Fitting a nanobody to a DUF3820 family protein

How does a binder cover greasy side chains without stranding the polar groups beside them? This mostly helical site on a bacterial DUF3820 family protein mixes leucines and isoleucines with glutamates, amides and a lysine, which cost energy to bury without a partner. All structures and binding effects here are model predictions, and experiments might show something different.

The target is: MLPDKQFLIDLAHTKMPYGKYKDRYLIDLPEYYVVWYHSKGFPKGKLGIMLEQVYELKLNGLEELIRNIKKQYPKKSIKKSFEN

The starting nanobody is: EVQLVESGGGVVQPGGSLRLSCAASGFTIRFVPMYWYRQAAGIERELIASIGLLTLRSYVDSVKGRFTISRDNSENTMYLQMNSLRAEDTGLYYCTAFVLLGDSGGVDVFRDYWGQGTLVTVSS

Predicted structure:
């Protein structure tokens, strides 16, 4: 699947569906947790792609871009979770 | 002001190669999501390649393995290397960018910008 503008909007609104930080926005996950996923392998599918993006964003100090996207594109009738 | 200018289109035989350029001005392309679209006659505009904030690159299946998206931050230019071209690759190719810029209230907002396109014709 091609990442696009909608993918970034979806990432900004996605919450962790399980684990220690269930229901926390992906961009708000602690860095050590995302680094741990990087070391052991990200999950398959869209969640894994999003977590890999979060990993790179955090390491480059770019989280605020995603927070700006979330503010500009608030969740309305958009309620899609993407499977791969 | 933001501008995207495509170049590098032309006429090429099947199996040939072209390199498209998307020169940006008014913003720095580093960390900006950018895309290539194409539009063939009678068909809706199609997203064919994307380059994300950092290293993530993605392609539609029909161009995967033949096209390569890249950017050169020092030239402020995005590229699309097109190899093994086919007749069905004929079309108008656009670059786009999803750019964070300040608005009149001093608040940064994301906006979509589009180039005017460059024509690629694959024919014998």
């Amino acid at each position: 699947m091609l990442p696009d503008k909608q993918f970034l909007i979806d990432l900004a609104h996605t919450k962790m569906p399980y684990g220690k930080y269930k229901d926390r926005y992906l961009i708000d996950l602690p860095e050590y947790y995302v680094v741990w996923y990087h070391s052991k392998g990200f999950p398959k599918g869209k969640l894994g792609i999003m977590l890999e993006q979060v990993y790179e964003l955090k390491l480059n100090g770019l989280e605020e871009l995603i927070r700006n996207i979330k503010k500009q594109y608030p969740k309305k009738s958009i309620k899609k979770s993407f499977e791969n | 002001e933001v501008q995207l200018v495509e170049s590098g289109g032309g006429v090429v035989q099947p199996g040939g190669s072209l390199r498209l350029s998307c020169a940006a001005s008014g913003f720095t392309i580093r960390f900006v999501p950018m895309y290539w679209y194409r539009q063939a006659a009678g068909i809706e505009r199609e997203l064919i390649a994307s380059i994300g904030l950092l290293t993530l690159r993605s392609y539609v299946d029909s161009v995967k393995g033949r096209f390569t998206i890249s950017r050169d931050n020092s030239e402020n230019t995005m590229y699309l290397q097109m190899n093994s071209l086919r007749a069905e690759d004929t079309g108008l190719y656009y670059c786009t960018a999803f750019v964070l810029l300040g608005d009149s209230g001093g608040v940064d907002v994301f906006r979509d910008y589009w180039g005017q396109g460059t024509l690629v014709t694959v024919s014998s």

Numbering is sequential along each chain, with no antibody scheme. Each design mutates the incumbent, the best binder so far, and its mutations are kept only if it takes that place.

Design 1 is L54Y/D112Y. In CDR2, L54 rests against target E56, while D112 in CDR3 forms a salt bridge with target K5. The pair comes out behind in the prediction, with no reliable pose. Tyrosine cannot supply the lost negative charge, which may contribute.

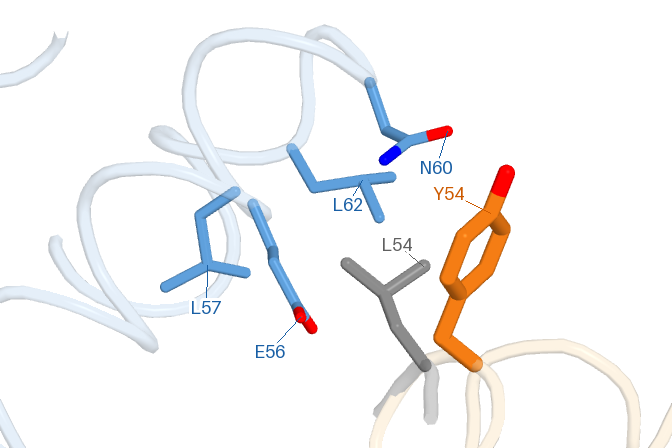
L54Y is overlaid on the incumbent's pose, with the old side chain gray, the new one orange and target E56, L57, N60 and L62 blue. Each close-up shows one of several predicted models, with close polar atoms joined by dashes; the text goes by what most predictions agree on, which may be fewer bonds.

Design 2 combines F31L/S58W/F98Y/V109R. F31 touches target L62, S58 meets target L2 and P3, F98 sits among target K5, I69 and Y73, and V109 grazes target Q72. It is predicted to bind worse. Its placement is too uncertain to reveal which mutation matters.

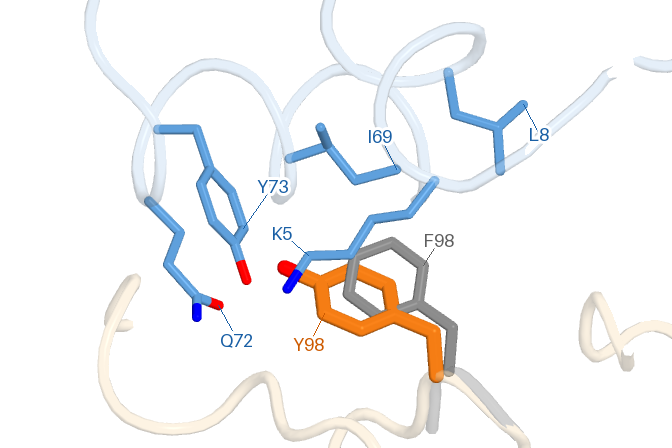
F98Y is overlaid on the incumbent's pose near target K5, I69 and Y73.

Design 3, F31G/L56I, removes the ring beside target L62 and reshapes a leucine touching target P3 and Q53. The prediction is about level, so the incumbent stays. G31 makes only glancing contact and I56 meets target E52, Q53 and E56. Binder L53 and L54 gain target L65 and L62 respectively, perhaps compensating for the ring.

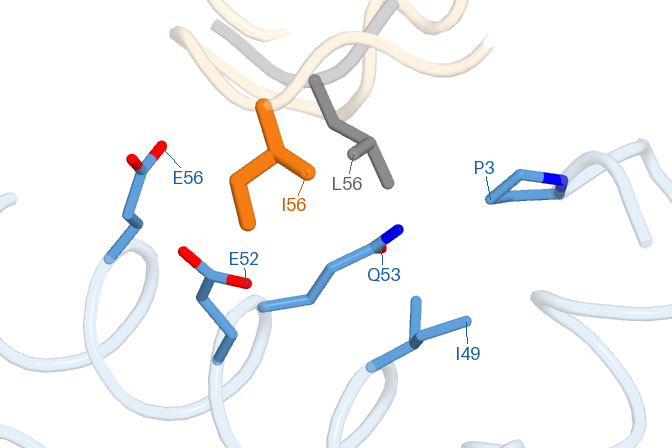
L56I is shown with target P3, E52, Q53 and E56.

Design 4 is Y35N/S50F/S58K/D112R. Y35 and S50 hydrogen-bond to the target backbone at K5 and P3, S58 lies against target L2 and P3, and D112 pairs with target K5. The modelled interface deteriorates, and no dependable pose emerges. Crowding at position 50 or repulsion between arginine and the target lysine could be responsible.

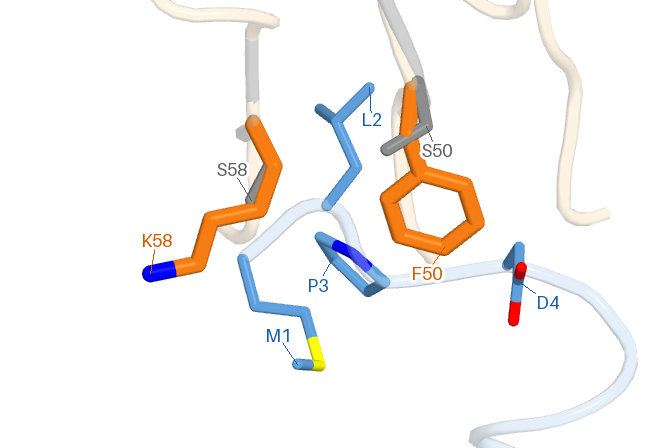
S58K and S50F are overlaid on the incumbent's pose beside target L2, P3 and D4.

Design 5, F31Y/L53F, alters the ring on target L62 and a CDR2 leucine that only brushes target L57, L65 and I66. It comes out far ahead in the prediction and becomes the incumbent. Y31 keeps its contact, while F53 nestles among target L8, Q53, L57, L65 and I66. The larger side chain probably fills a hydrophobic hollow, though the two mutations are not tested separately.

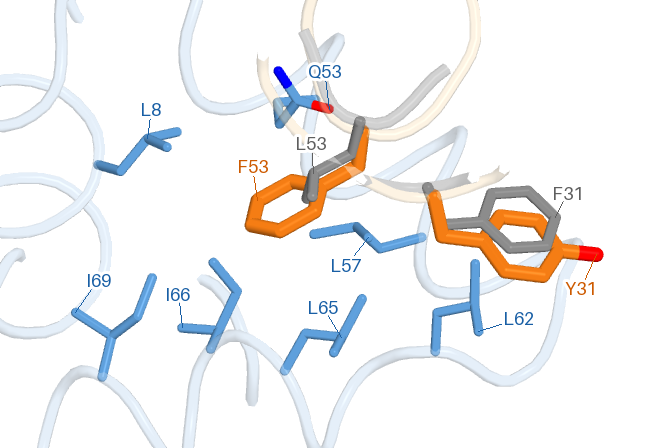
L53F and F31Y are shown with target L8, L57, L62, L65 and I66.

Design 6 is Y31N/G52S/F53L/D108S. It replaces both new rings, a glycine grazing target Q53 and an aspartate with no lasting contact. By the model, it is much less likely to bind. S52 gains a hydrogen bond to target Q53, but L53 holds only target L57, suggesting that the bond cannot repay the lost packing.

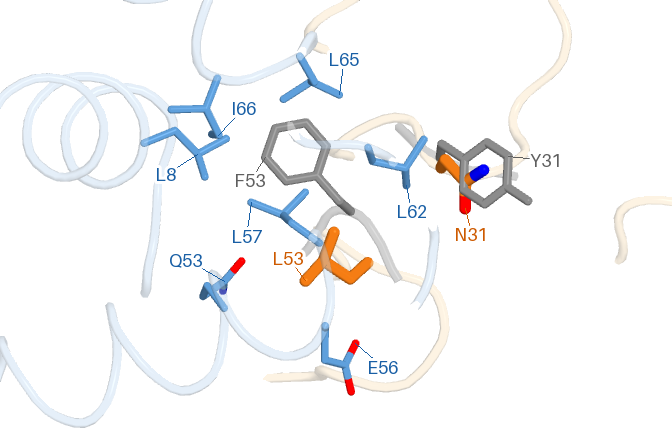
F53L and Y31N appear beside target L8, L57, L62 and I66.

Design 7, P33Q/Y59Q, changes a CDR1 proline against target L8 and a tyrosine skimming target L2. The modelled interface deteriorates sharply. Q33 still meets target L8 and hydrogen-bonds to the backbone of target P3, but S50 loses its bond there and F53 loses target Q53 and I66. Glutamine may disturb the surrounding fit.

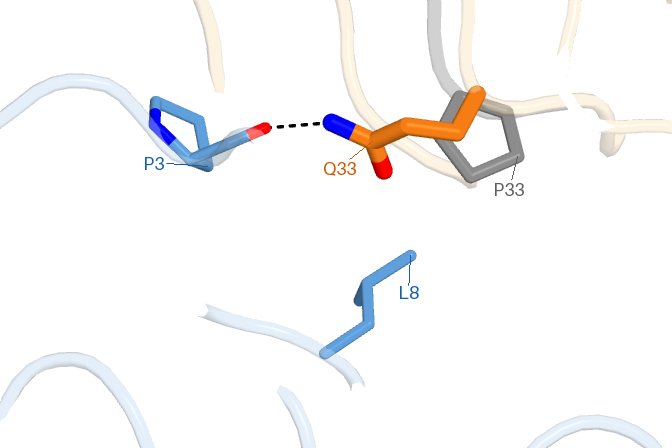
P33Q is shown with target P3 and L8.

Design 8 makes P33L/Y35E/L54T/D112W. P33 touches target L8, Y35 target D4, L54 target E56, N60 and L62, and D112 target K5. Predicted binding is far worse, with no trustworthy pose. Removing the salt bridge and placing an acid near target D4 are both plausible costs.

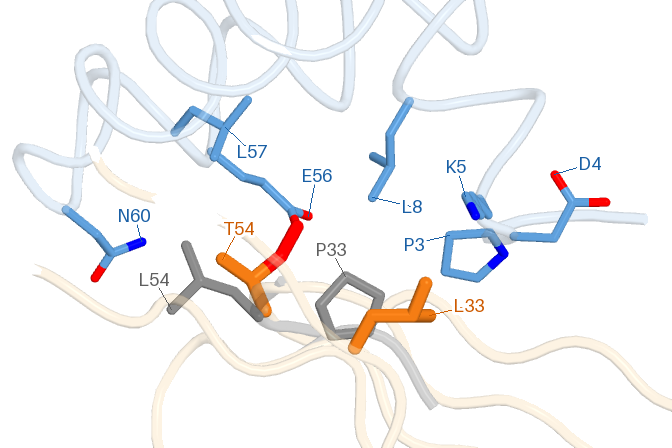
L54T and P33L appear with target P3, L8, E56 and N60.

Design 9 is F53L/L54V/T55N/F110L. Besides F53 in its hollow and neighbouring L54, it changes T55, hydrogen-bonded to target E56, and F110, which covers target L65, N68 and I69. It falls far behind in the prediction and cannot be placed reliably. Shrinking both phenylalanines may leave hydrophobic surface uncovered.

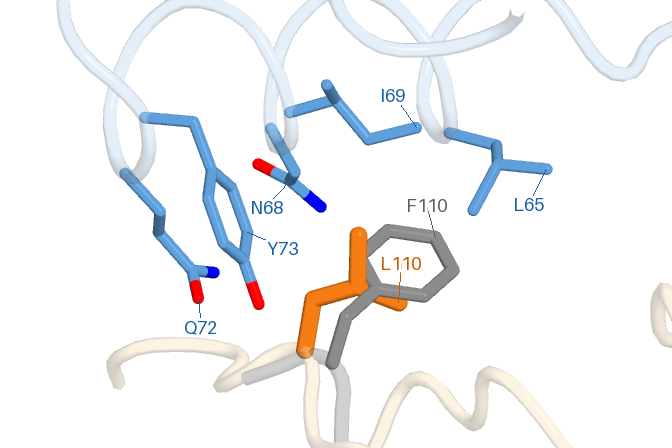
F110L is shown with target L65, N68, I69 and Q72.

Design 10, S50Y/F53Y, changes the serine bonded to the backbone of target P3 and the ring among target L8, L57 and I66. It is far less likely to bind, by the model, and its pose is unresolved. Tyrosine may be too bulky at 50, or bury an unpartnered hydroxyl at 53.

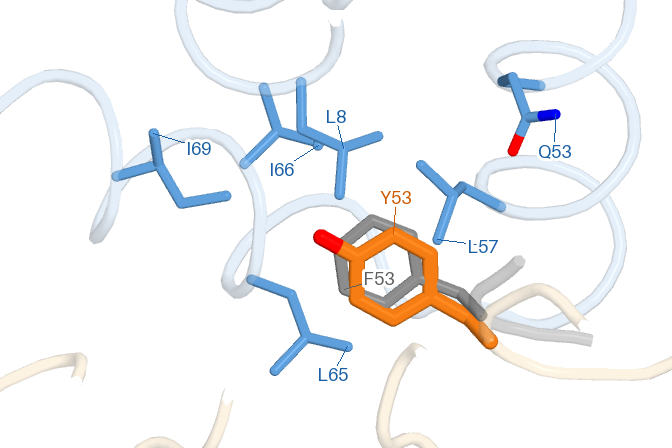
F53Y appears among target L8, L57, L65 and I66.

Design 11, Y31N/F53L, replaces the rings on target L62 and in the hollow. It is predicted to bind much worse. N31 still touches target L62, but L53 retains only target L57, and T55 loses its hydrogen bonds to target E56. Since design 3 tolerates glycine at 31, position 53 seems the likelier cause.

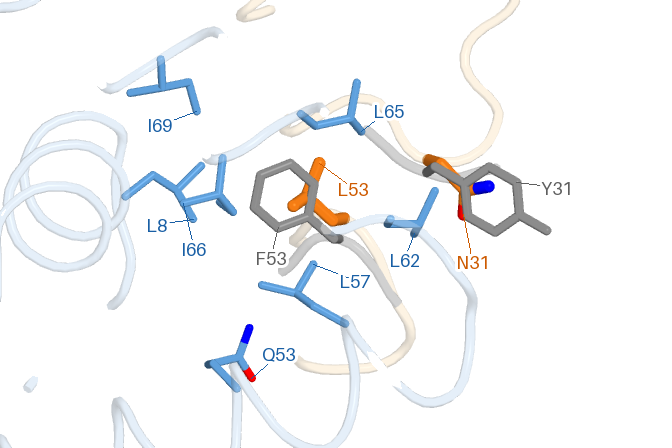
F53L and Y31N are shown with target L57, L62, L65 and I69.

Design 12, L54V/T55S, trims the leucine against target E56, N60 and L62 and the threonine bonded to target E56. The modelled interface improves, making this the incumbent. V54 keeps target E56 and N60, and S55 preserves the hydrogen bonding. Smaller side chains may seat the loop more comfortably, but the contacts do not explain the gain.

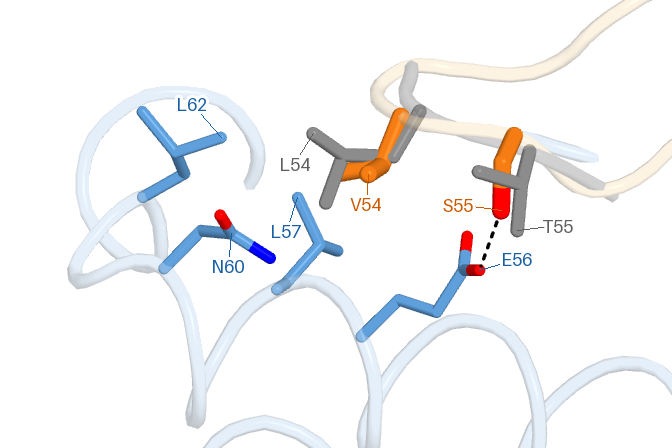
L54V and T55S appear beside target E56, L57, N60 and L62.

Design 13 is S58L/F98E. S58 adjoins target L2 and P3, and F98 lies among target K5, L8, I69 and Y73. The prediction puts it far behind, without a credible pose. Despite the nearby lysine, a carboxylate probably suits these largely nonpolar surroundings poorly.

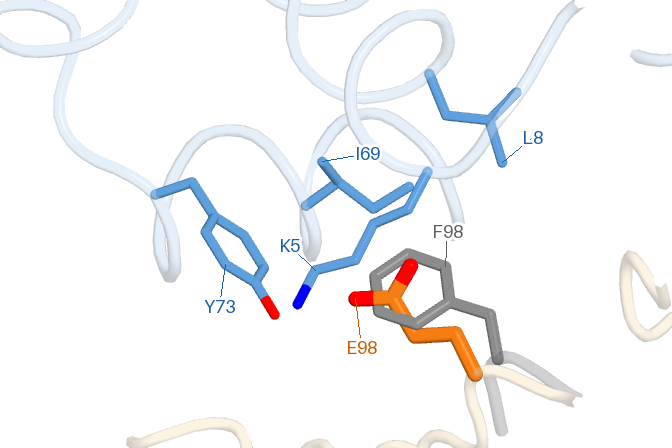
F98E is overlaid on the incumbent's pose among target K5, L8, I69 and Y73.

Design 14 combines V54D/S58V/F98Y/F110V. V54 meets target E56 and N60, S58 meets target L2 and P3, and both phenylalanines touch target I69. The model finds it much less likely to bind and gives no firm placement. An acid beside target E56 and a missing ring at 110 could each hurt.

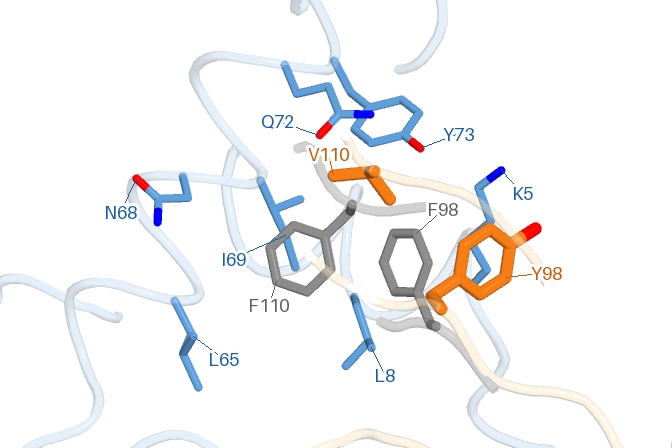
F98Y and F110V are overlaid on the incumbent's pose near target L65, I69 and Y73.

Design 15, L56V/F110W, changes the leucine on target E52, Q53 and E56 and the ring over target L65, N68 and I69. It is predicted to bind worse. W110 adds packing against target Q72 and a hydrogen bond to target N68, while V56 swaps packing on target E56 for a backbone hydrogen bond and V54 loses target N60. These mixed changes offer no clear explanation.

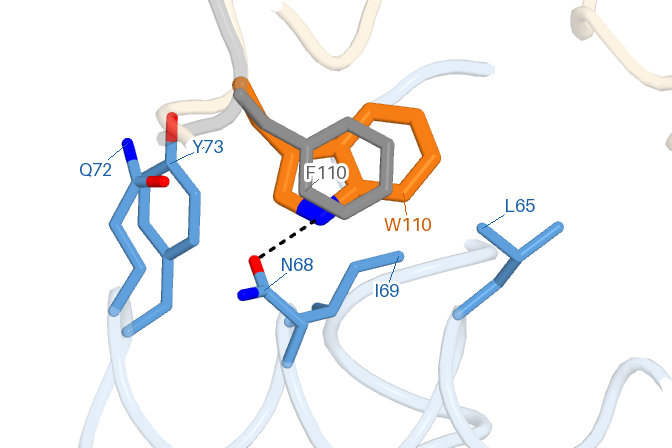
F110W is shown with target L65, N68, I69 and Q72.

Design 16, Y31V/F98Q, replaces the ring on target L62 and the one among target K5, L8, I69 and Y73. The modelled interface deteriorates greatly, leaving the pose uncertain. Together with design 13, this suggests that position 98 prefers a nonpolar side chain, though neither design isolates it.

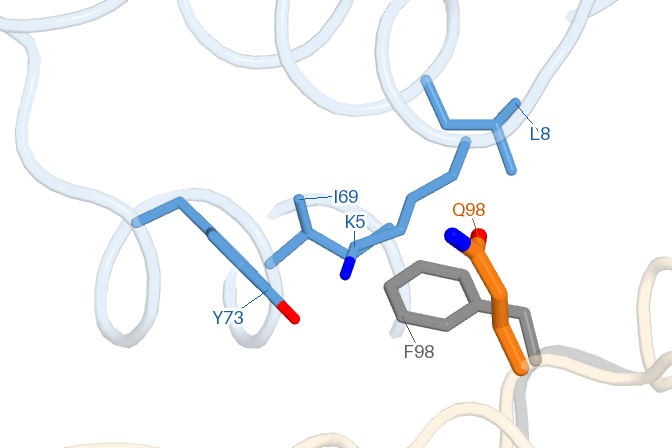
F98Q is overlaid on the incumbent's pose beside target K5, L8, I69 and Y73.

Design 17 is S50G/L56E/F98W/V109F. S50 bonds to target P3, L56 lies along target E52, Q53 and E56, F98 spans target K5, L8, I69 and Y73, and V109 brushes target Q72. It comes out far behind in the prediction. W98 keeps the same partners, but G50 loses contact and P33 leaves target L8. Binder E56 hydrogen-bonds to target Q53, yet may be repelled by the neighbouring glutamates.

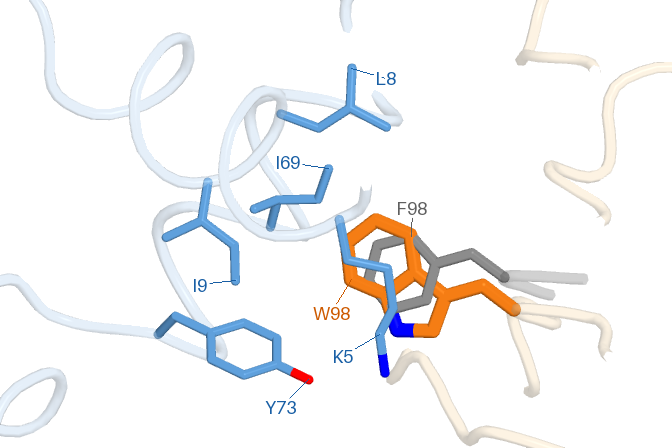
F98W appears with target K5, L8, I9, I69 and Y73.

Design 18 is G52L/L100Y/G102P/D108L. G52 skims target Q53, L100 grazes target L65 and N68, and the other two lack stable contacts. It is predicted to bind better and becomes the incumbent. L52 reaches target P3, F7 and Q53, while Y100 lies against target L65 and N68 and hydrogen-bonds to the latter. P102 and L108 still have no steady partners, so filling gaps at 52 and 100 is the likeliest explanation.

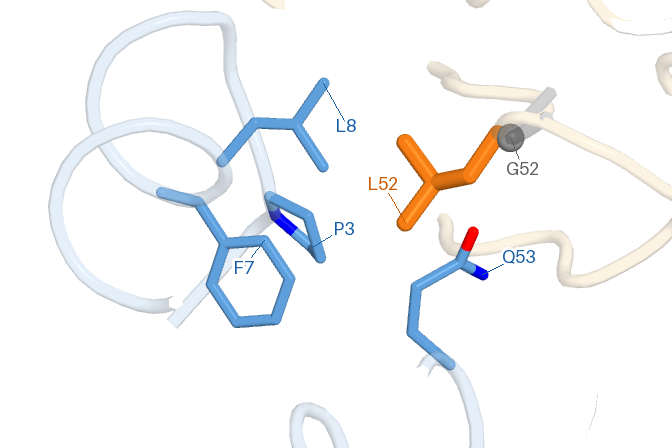
G52L is shown with target P3, F7, L8 and Q53.

The best design overall carries F31Y/G52L/L53F/L54V/T55S/L100Y/G102P/D108L. It is predicted to bind far better than the start, with a confidently modelled interface.

Its sequence is: EVQLVESGGGVVQPGGSLRLSCAASGFTIRYVPMYWYRQAAGIERELIASILFVSLRSYVDSVKGRFTISRDNSENTMYLQMNSLRAEDTGLYYCTAFVYLPDSGGVLVFRDYWGQGTLVTVSS

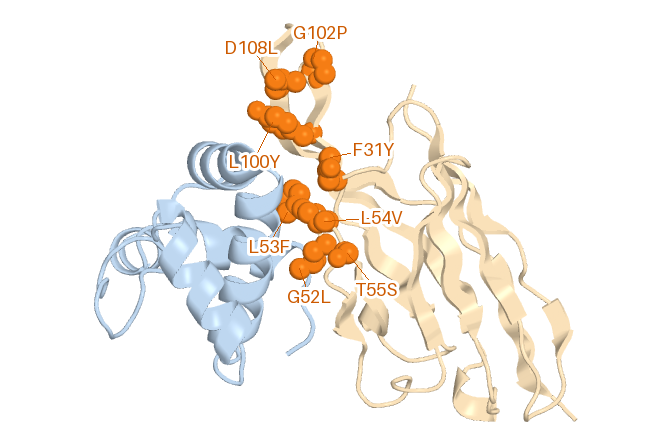
The final complex shows the target in pale blue and the binder in pale orange, with mutated side chains as orange spheres.

The predictions favor an aromatic core, with binder F53 among target L8, L57, L65 and I66, F98 between target L8 and Y73, and F110 over target L65 and I69. Leucine at 52 and tyrosine at 100 extend that packing, while P33 and Y31 cover target L8 and L62. Around the core, they favor compact residues and matched polar groups: V54 and S55 at target E56, S50 at the backbone of target P3, and D112 opposite target K5.

They disfavor designs that shrink the core rings or make them polar, put bulk at 50 or 58, remove the salt bridge, or bring acids near the target's own. Tryptophan at 98 or 110 also appears only in designs that fall behind. Because every design changes several residues, these preferences are inferences from combinations.